Side-chain swaps in a minibinder against a DUF4280 protein

The target was a bacterial DUF4280 domain-containing protein.

Target sequence: MPAPLIVSGATLACSMGSAPGALTIPPDEQVTIAGAAAATVANTAAVTNVPSFGLCRSLGNPEVSSATSAAQGVLTPQPCLPKIVGPWLPGTAAVLIGRIPAVSQTCTCACAYGGMVSVSRPGQEGVLG

Starting minibinder sequence: QSFEERFERLKPRYLERANATYMGVELVSLYWDVDEDGRPYLYGTIKAKDINGNDAKLQVAYYVEELEQ

The predicted pose of the binder on its target:
Amino acid sequence: MPAPLIVSGATLACSMGSAPGALTIPPDEQVTIAGAAAATVANTAAVTNVPSFGLCRSLGNPEVSSATSAAQGVLTPQPCLPKIVGPWLPGTAAVLIGRIPAVSQTCTCACAYGGMVSVSRPGQEGVLG
Amino acid sequence: QSFEERFERLKPRYLERANATYMGVELVSLYWDVDEDGRPYLYGTIKAKDINGNDAKLQVAYYVEELEQ
């Protein structure tokens, strides 16, 4: 099922995070929609592309597990610094950016600490991928 | 059939497919390429419009086997 392409300024969420954050895509002339640069499946760099999601509650995060252990098992969330593993999946069937598949609103990427990053708002609605 | 003849026959098929999907399509460039598995595709840059009339610039690829169906 086609879904809106995501662009710089899209709203992202992590399943283990406390707050949404914004996708950032550096300016690019290859694929743009209303002046905003579209994302590729390779746009997974922490801070550069994928924001902090506030506090992480995943015990797969060593800061969380260490703080939770020190609190005698009481879950103790710690600041999110995402560590994304692999590309956004699945990528669009036909839209490319420098021969790399573009990302649509239904794509997700995974954090090494156990969170799943998803798109809550794509940043534009008029062009599907 | 020569490569050049096949490419020219497929160009209108590419445009038909793009026009079925996007609005206001203007073809900027079109290239033949193959993916990592050897499957040929046409790779185009198009100008298009979103539903509000804003400009979009897209790079769209269709596999040759899809275009020939």
């Amino acid at each position: 099922m086609p879904a809106p392409l995501i662009v710089s300024g899209a709203t992202l969420a992590c399943s283990m995070g406390s707050a949404p954050g914004a996708l950032t895509i550096p300016p690019d002339e290859q694929v743009t929609i209303a002046g905003a640069a579209a994302a590729t499946v390779a746009n997974t760099a922490a801070v550069t592309n994928v924001p902090s999601f506030g506090l992480c509650r995943s015990l797969g995060n060593p800061e969380v597990s260490s703080a939770t252990s020190a609190a005698q098992g009481v879950l103790t969330p710690q600041p999110c610094l995402p560590k994304i593993v692999g590309p956004w999946l699945p990528g669009t069937a036909a839209v490319l950016i420098g021969r790399i598949p573009a990302v649509s609103q239904t794509c997700t990427c995974a954090c090494a600490y156990g969170g799943m990053v998803s798109v809550s708002r794509p940043g534009q609605e008029g062009v599907l991928g | 059939q020569s490569f050049e003849e096949r490419f020219e026959r497929l160009k209108p098929r590419y445009l038909e497919r793009a026009n079925a999907t996007y609005m206001g399509v203007e073809l900027v460039s079109l290239y033949w390429d193959v993916d990592e598995d050897g499957r040929p595709y046409l790779y185009g840059t198009i100008k298009a419009k979103d539903i509000n009339g804003n400009d979009a610039k897209l790079q769209v690829a269709y596999y040759v086997e899809e275009l020939e169906q």

All structures and outcomes described here were predicted by a model, and none was measured in an experiment.

The first candidate made three swaps in the starting binder, Y43W, V60F and A61F, and predicted affinity fell sharply. Y43, on the binder's second strand, had rested against target L96 and R99 and hydrogen-bonded to the R99 backbone. On the third strand, V60 had touched target A94, while A61 paired with the A94 backbone and touched L96. The model could not place the variant reliably. Three larger side chains may have crowded the backbone pairing, and none was kept.

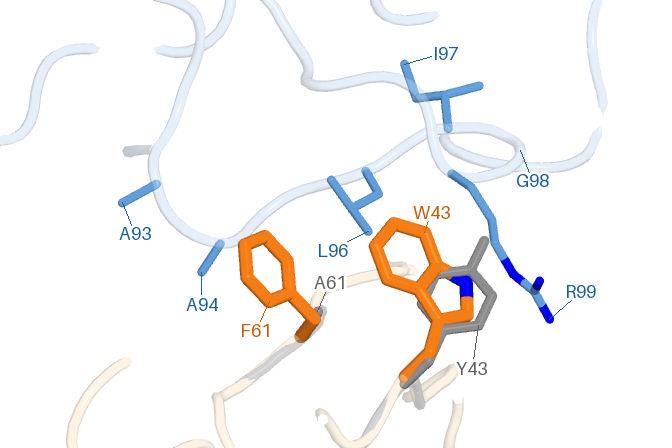
A61F and Y43W overlaid on the earlier pose near target A94, L96 and R99, with old side chains in gray, new ones in orange and target residues in blue. Each close-up shows one of several predicted models, with close polar atoms joined by dashes; some don't hold up in repeat predictions, and the text doesn't count them.

D50E and D55Y, also tried on the starting design, made it much less likely to bind, by the model. Binder D50 had sat against target G126, and binder D55 had shared a backbone hydrogen bond with target A34. No dependable complex emerged, so the effects of the longer acid and the bulky ring could not be separated.

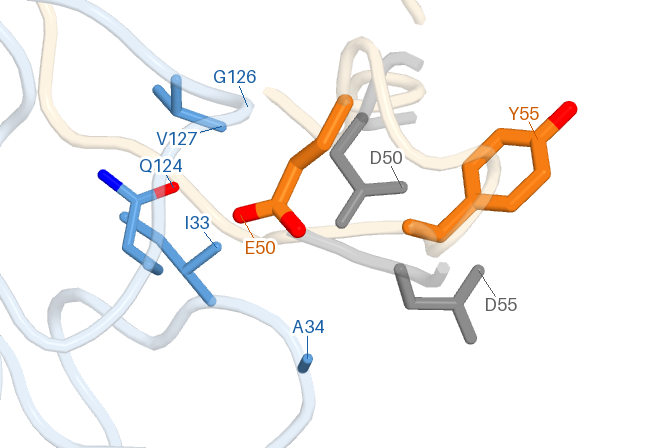
D50E and D55Y overlaid on the earlier pose near target A34 and G126.

With Y22F and Q59F, predicted binding was greatly reduced. Binder Y22, in a loop, had leaned on target V127. Binder Q59, on the third strand, had touched target Q30 and V31 and hydrogen-bonded to the backbone at L96 and G98. Both swaps removed polar groups, which may have mattered beside exposed target backbone, but the variant's placement was too uncertain to tell.

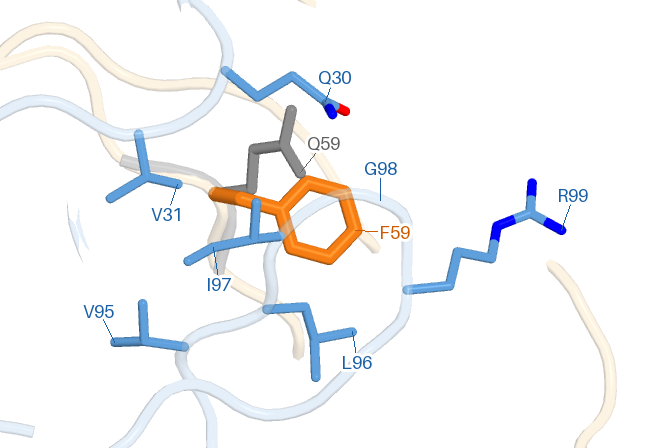
Q59F overlaid on the earlier pose among target Q30, V31, L96 and G98.

The next candidate combined A56E, Q59E and Y62F on the third strand, and predicted affinity increased greatly. Where A56 had touched target I33, E56 hydrogen-bonded to the backbone of target A34 and lay against V127. E59 kept its backbone pairing with target L96 but left Q30 and V31 to lie along L96, I97 and G98, hydrogen-bonding to the backbone of G98 and R99. F62 touched target A94 just as the tyrosine had.

Elsewhere, binder I51 gained a backbone hydrogen bond with target G126, binder N54 and D55 let go of target A34, and binder Y43 lost its bond to target R99. Carboxylates are good acceptors for exposed backbone NH groups, so the glutamates plausibly suited these target loops, although this candidate isolated no single swap. All three were carried forward in the best design so far.

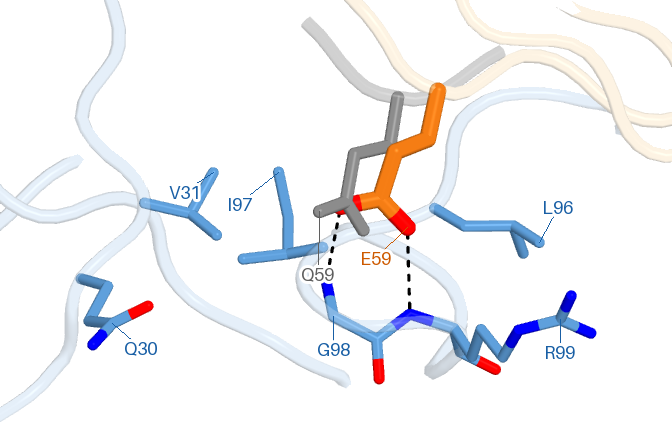
Q59E beside target Q30, V31 and the stretch from L96 to R99.

On that background, I51L improved predicted binding. This binder loop residue kept its backbone hydrogen bond and packing with target G126, and as leucine it also reached target L128. Moving the side-chain branch one carbon outward probably let it meet that hydrophobic neighbor. The swap was kept.

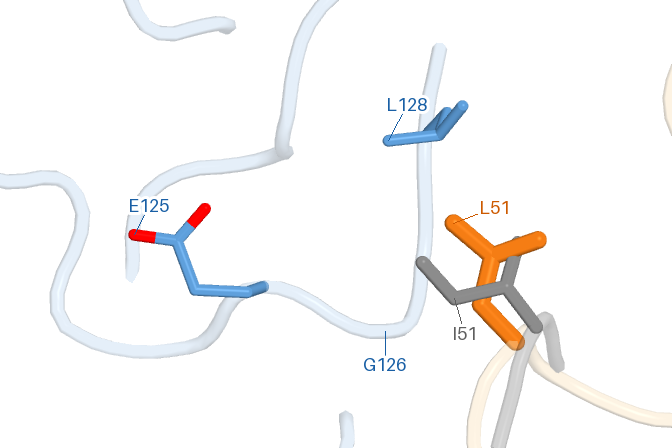
I51L next to target E125, G126 and L128.

Predicted affinity was far lower after L51K and V60I. Binder K51 still touched target G126 but lost the backbone bond and the contact with L128. Binder I60 settled against target V95, where valine had only grazed A94. The weakened loop contacts seemed the likelier cause, though neither swap was tested alone.

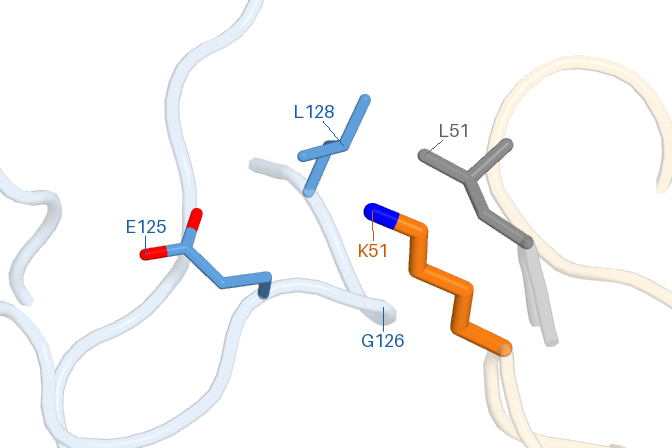
L51K with target E125, G126 and L128.

P12E, in the binder's first helix, decreased predicted affinity. Neither residue made lasting contact with the target, although binder E59 lost its packing against target I97. The contacts did not explain how this remote swap acted.

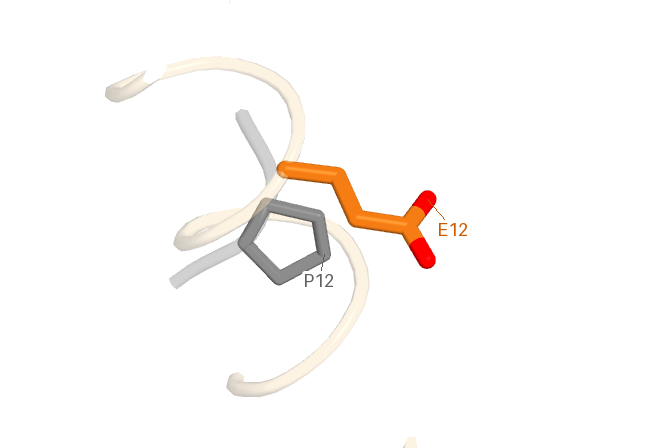
P12E on the binder, with no target residue near enough to draw.

Y22F on its own left the design much less likely to bind, by the model. In the best design so far, binder Y22 hydrogen-bonded to the backbone of target L128. Phenylalanine kept the ring without the hydroxyl, and the model found no convincing placement for the variant, which suggested that this bond helped to anchor the binder.

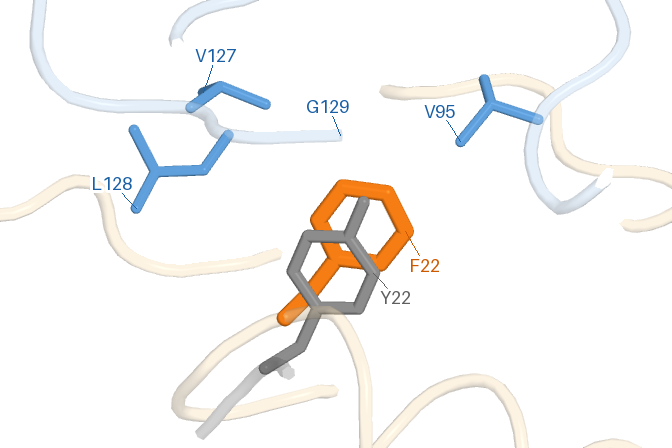
Y22F near target V95, V127, L128 and G129.

The neighboring swap M23K also brought a large drop in predicted affinity. Binder M23 had no consistent contact with the target, and the variant could not be placed with confidence. A charge here may have disturbed the loop carrying Y22, but the contacts offered no direct explanation.

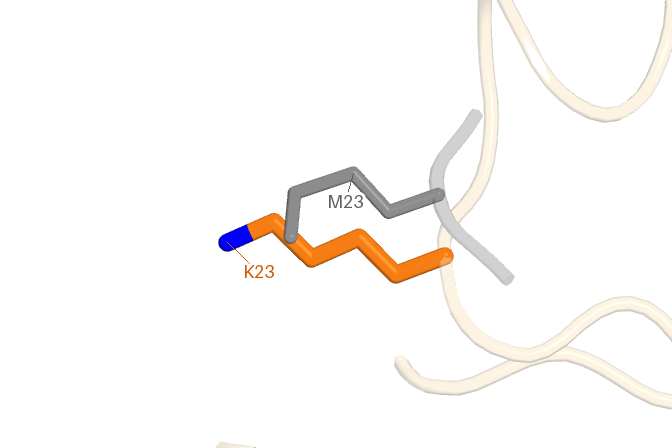
M23K on the binder, with no target residue within drawing range.

A candidate carrying L58V and E59L had strongly reduced predicted binding. Binder L58 had rested on target V127, and the E59 side chain had bonded to the backbone of target G98 and R99. There was no trustworthy structure to inspect, but valine has less reach than leucine, and a leucine side chain cannot accept hydrogen bonds. Either loss could have contributed.

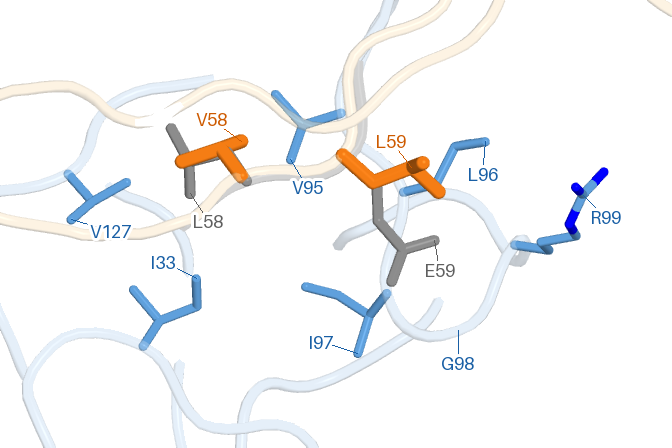
E59L and L58V overlaid on the earlier pose near target G98, R99 and V127.

When L51H was paired with E59L, predicted affinity was again far lower, and the binding mode was unresolved. Histidine put a polar ring where binder L51 had met target L128, and position 59 again lost its carboxylate. Sharing E59L with the previous candidate made that swap a suspect without proving it responsible.

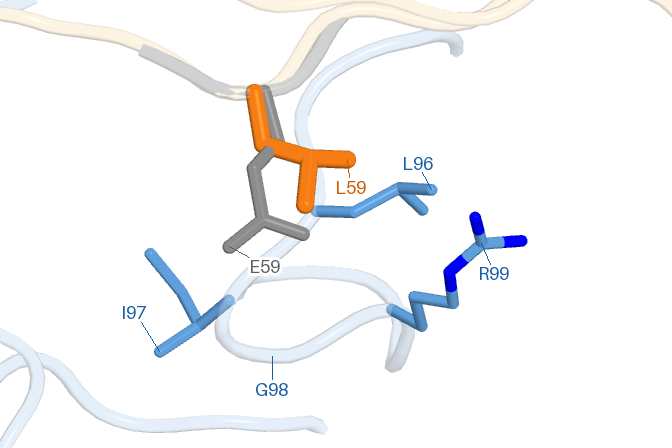
E59L overlaid on the earlier pose beside target L96, I97, G98 and R99.

A48F and N52L together made the design more likely to bind, by the model. On the binder's second strand, A48 had made no regular target contact, whereas F48 reached target V127. In the following loop, L52 packed against target G126, which asparagine had only brushed. Binder L58 also gained target V95, while E59 stopped packing against target G98 but kept its hydrogen bonds. Extra nonpolar surface around the target's C-terminal stretch was a reasonable explanation, and both swaps joined the best design so far.

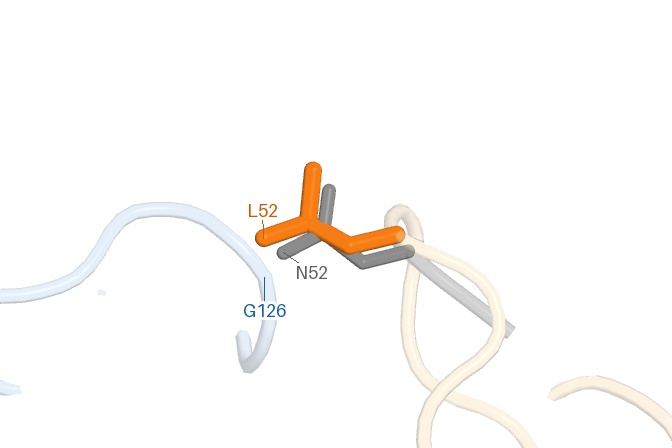
N52L beside target G126.

Predicted binding was much reduced by L51Q, E56V and E59H. Binder Q51 no longer held target G126 or L128. V56 still touched target V127 but had no bond to the A34 backbone. H59 stayed paired with target L96, yet turned toward Q30 and V31 and gave up the bonds to G98 and R99. Three attachment points had changed at once, and a new contact between binder V60 and target A94 evidently did not compensate.

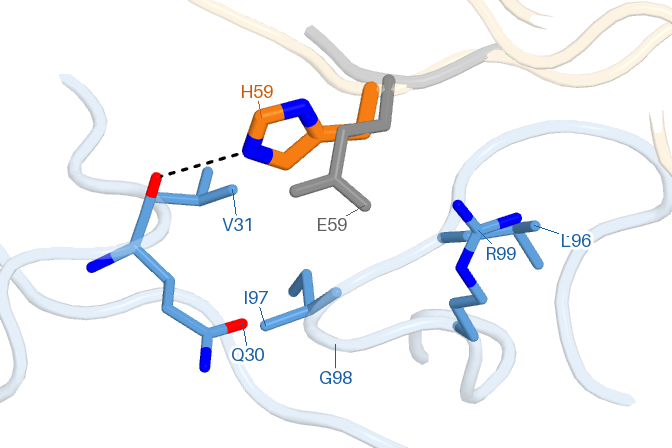
E59H among target Q30, V31, L96, G98 and R99.

F48P with L51V lowered predicted affinity steeply. Binder F48 had covered target V127, and L51 had held G126 and L128. No reliable pose was obtained. Proline removes the ring and lacks the backbone NH used in strand pairing, while valine is probably too short to reach target L128, so both swaps were plausible causes.

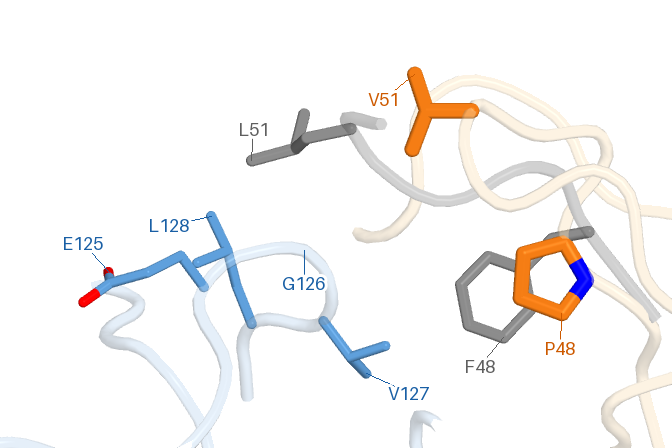
L51V and F48P overlaid on the earlier pose near target G126, V127 and L128.

The combination of Y22L, Y41A and E59F was far less likely to bind, by the model. It removed the binder groups that had bonded to the backbone of target L128, G98 and R99. Y41, on the second strand, had only skimmed target R99, though its ring may have supported the binder's own fold. The model did not settle on a complex, and the individual effects stayed unknown.

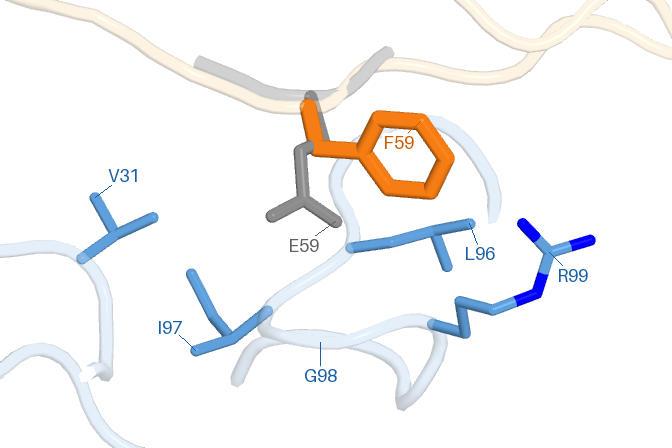
E59F near target V31 and the stretch from L96 to R99.

T21S left predicted binding essentially unchanged. Neither threonine nor serine at this position in the first helix engaged the target steadily. Binder V60 picked up a contact with target A94 to no evident benefit, and the swap was not carried forward.

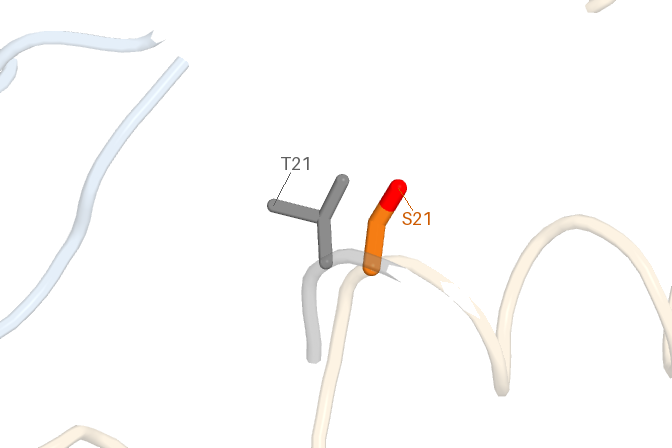
T21S on the binder, with no target residue close enough to show.

Y22F was then tried with F48 and L52 in place, and predicted affinity decreased. Binder F22 lost the hydrogen bond to target L128 and made only glancing contact with V95 and L128, while binder L58 came away from target V127. The penalty was milder than before, perhaps because the added packing steadied this region, but both backgrounds favored the hydroxyl.

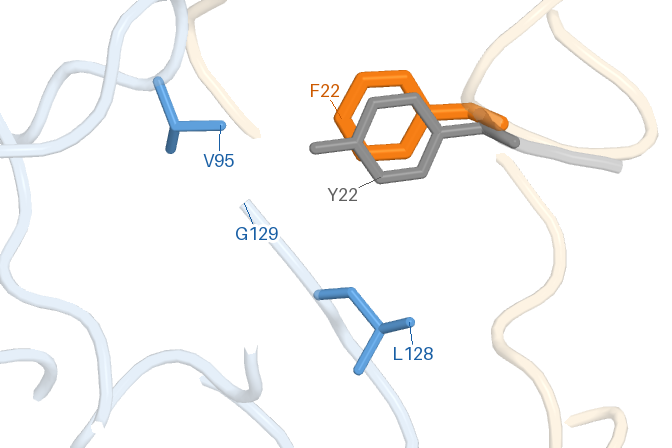
Y22F beside target V95, L128 and G129.

E56V alone produced a large decrease in predicted affinity. Binder V56 touched target I33 and V127 but could not bond to the A34 backbone, and binder L51 lost all its contacts with target G126 and L128. Contacts from the starting design returned, between binder N54 and D55 and target A34, and between binder K57 and target E29. This suggested that the glutamate also helped to position the preceding binder loop against the target's C-terminal stretch.

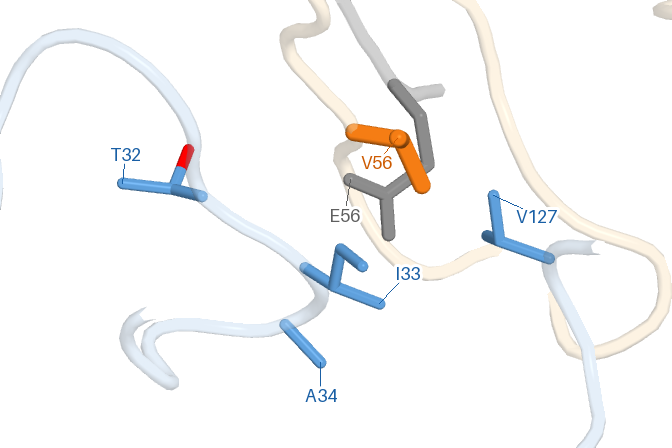
E56V among target T32, I33, A34 and V127.

With F48V, L51I and E56A, predicted binding was heavily reduced and the complex was poorly defined. Valine shortened the side chain that had reached target V127. The other two swaps restored starting residues, an isoleucine that had not reached target L128 and an alanine whose side chain could not bond to target A34. The result agreed with the earlier single swaps at 51 and 56, though it could not apportion the loss.

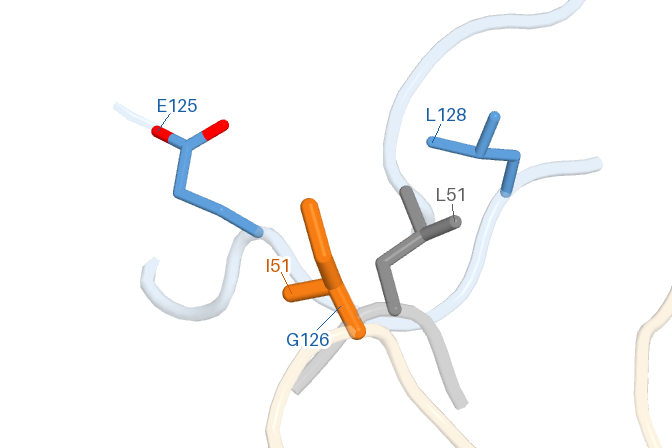
L51I overlaid on the earlier pose near target E125, G126 and L128.

The best design overall carried A48F, I51L, N52L, A56E, Q59E and Y62F. Its predicted affinity was far higher than that of the starting binder, and its interface was modelled with confidence.

Final sequence: QSFEERFERLKPRYLERANATYMGVELVSLYWDVDEDGRPYLYGTIKFKDLLGNDEKLEVAFYVEELEQ

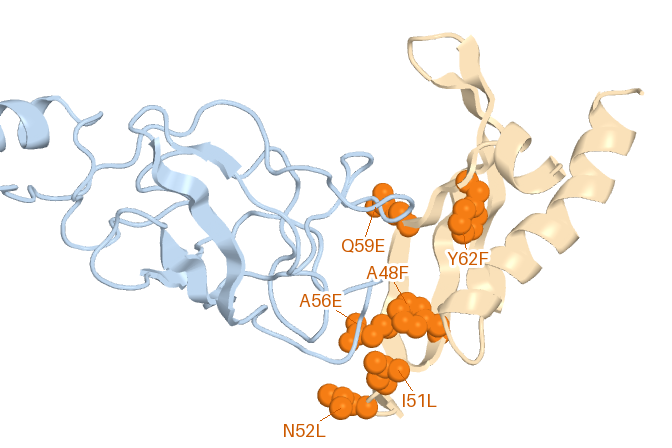
The whole final complex, with the target in pale blue, the binder in pale orange and side chains that differ from the start as orange spheres.

The predictions favored a binder that satisfied the exposed backbone of the target's loops. Binder positions 51, 59 and 61 paired main chain to main chain with target G126, L96 and A94, respectively. Side chains added further bonds to target backbone, from tyrosine at 22 to L128, glutamate at 56 to A34, and glutamate at 59 to G98 and R99. Single swaps supported Y22 and E56 directly, whereas the case for E59 rested on combined swaps.

Around those bonds, the model preferred nonpolar side chains with enough reach, namely leucine at 51 against target L128 and, as a pair, F48 and L52 against target V127 and G126. The best design also retained L58 against target I33, V95 and V127, Y43 against L96 and R99, a small A61, an aromatic ring at 62 against target A94, and a salt bridge from binder D33 to target R99, though none of these was tested alone.

The predictions argued against replacing the hydrogen-bonding groups at 22, 56 and 59 with hydrophobic ones. They also disfavored candidates with a polar or beta-branched residue at 51, or with added bulk at 43, 60 and 61 together. New charges at binder positions 12 and 23 lowered predicted affinity too, so lying outside the interface did not make a position safe to change.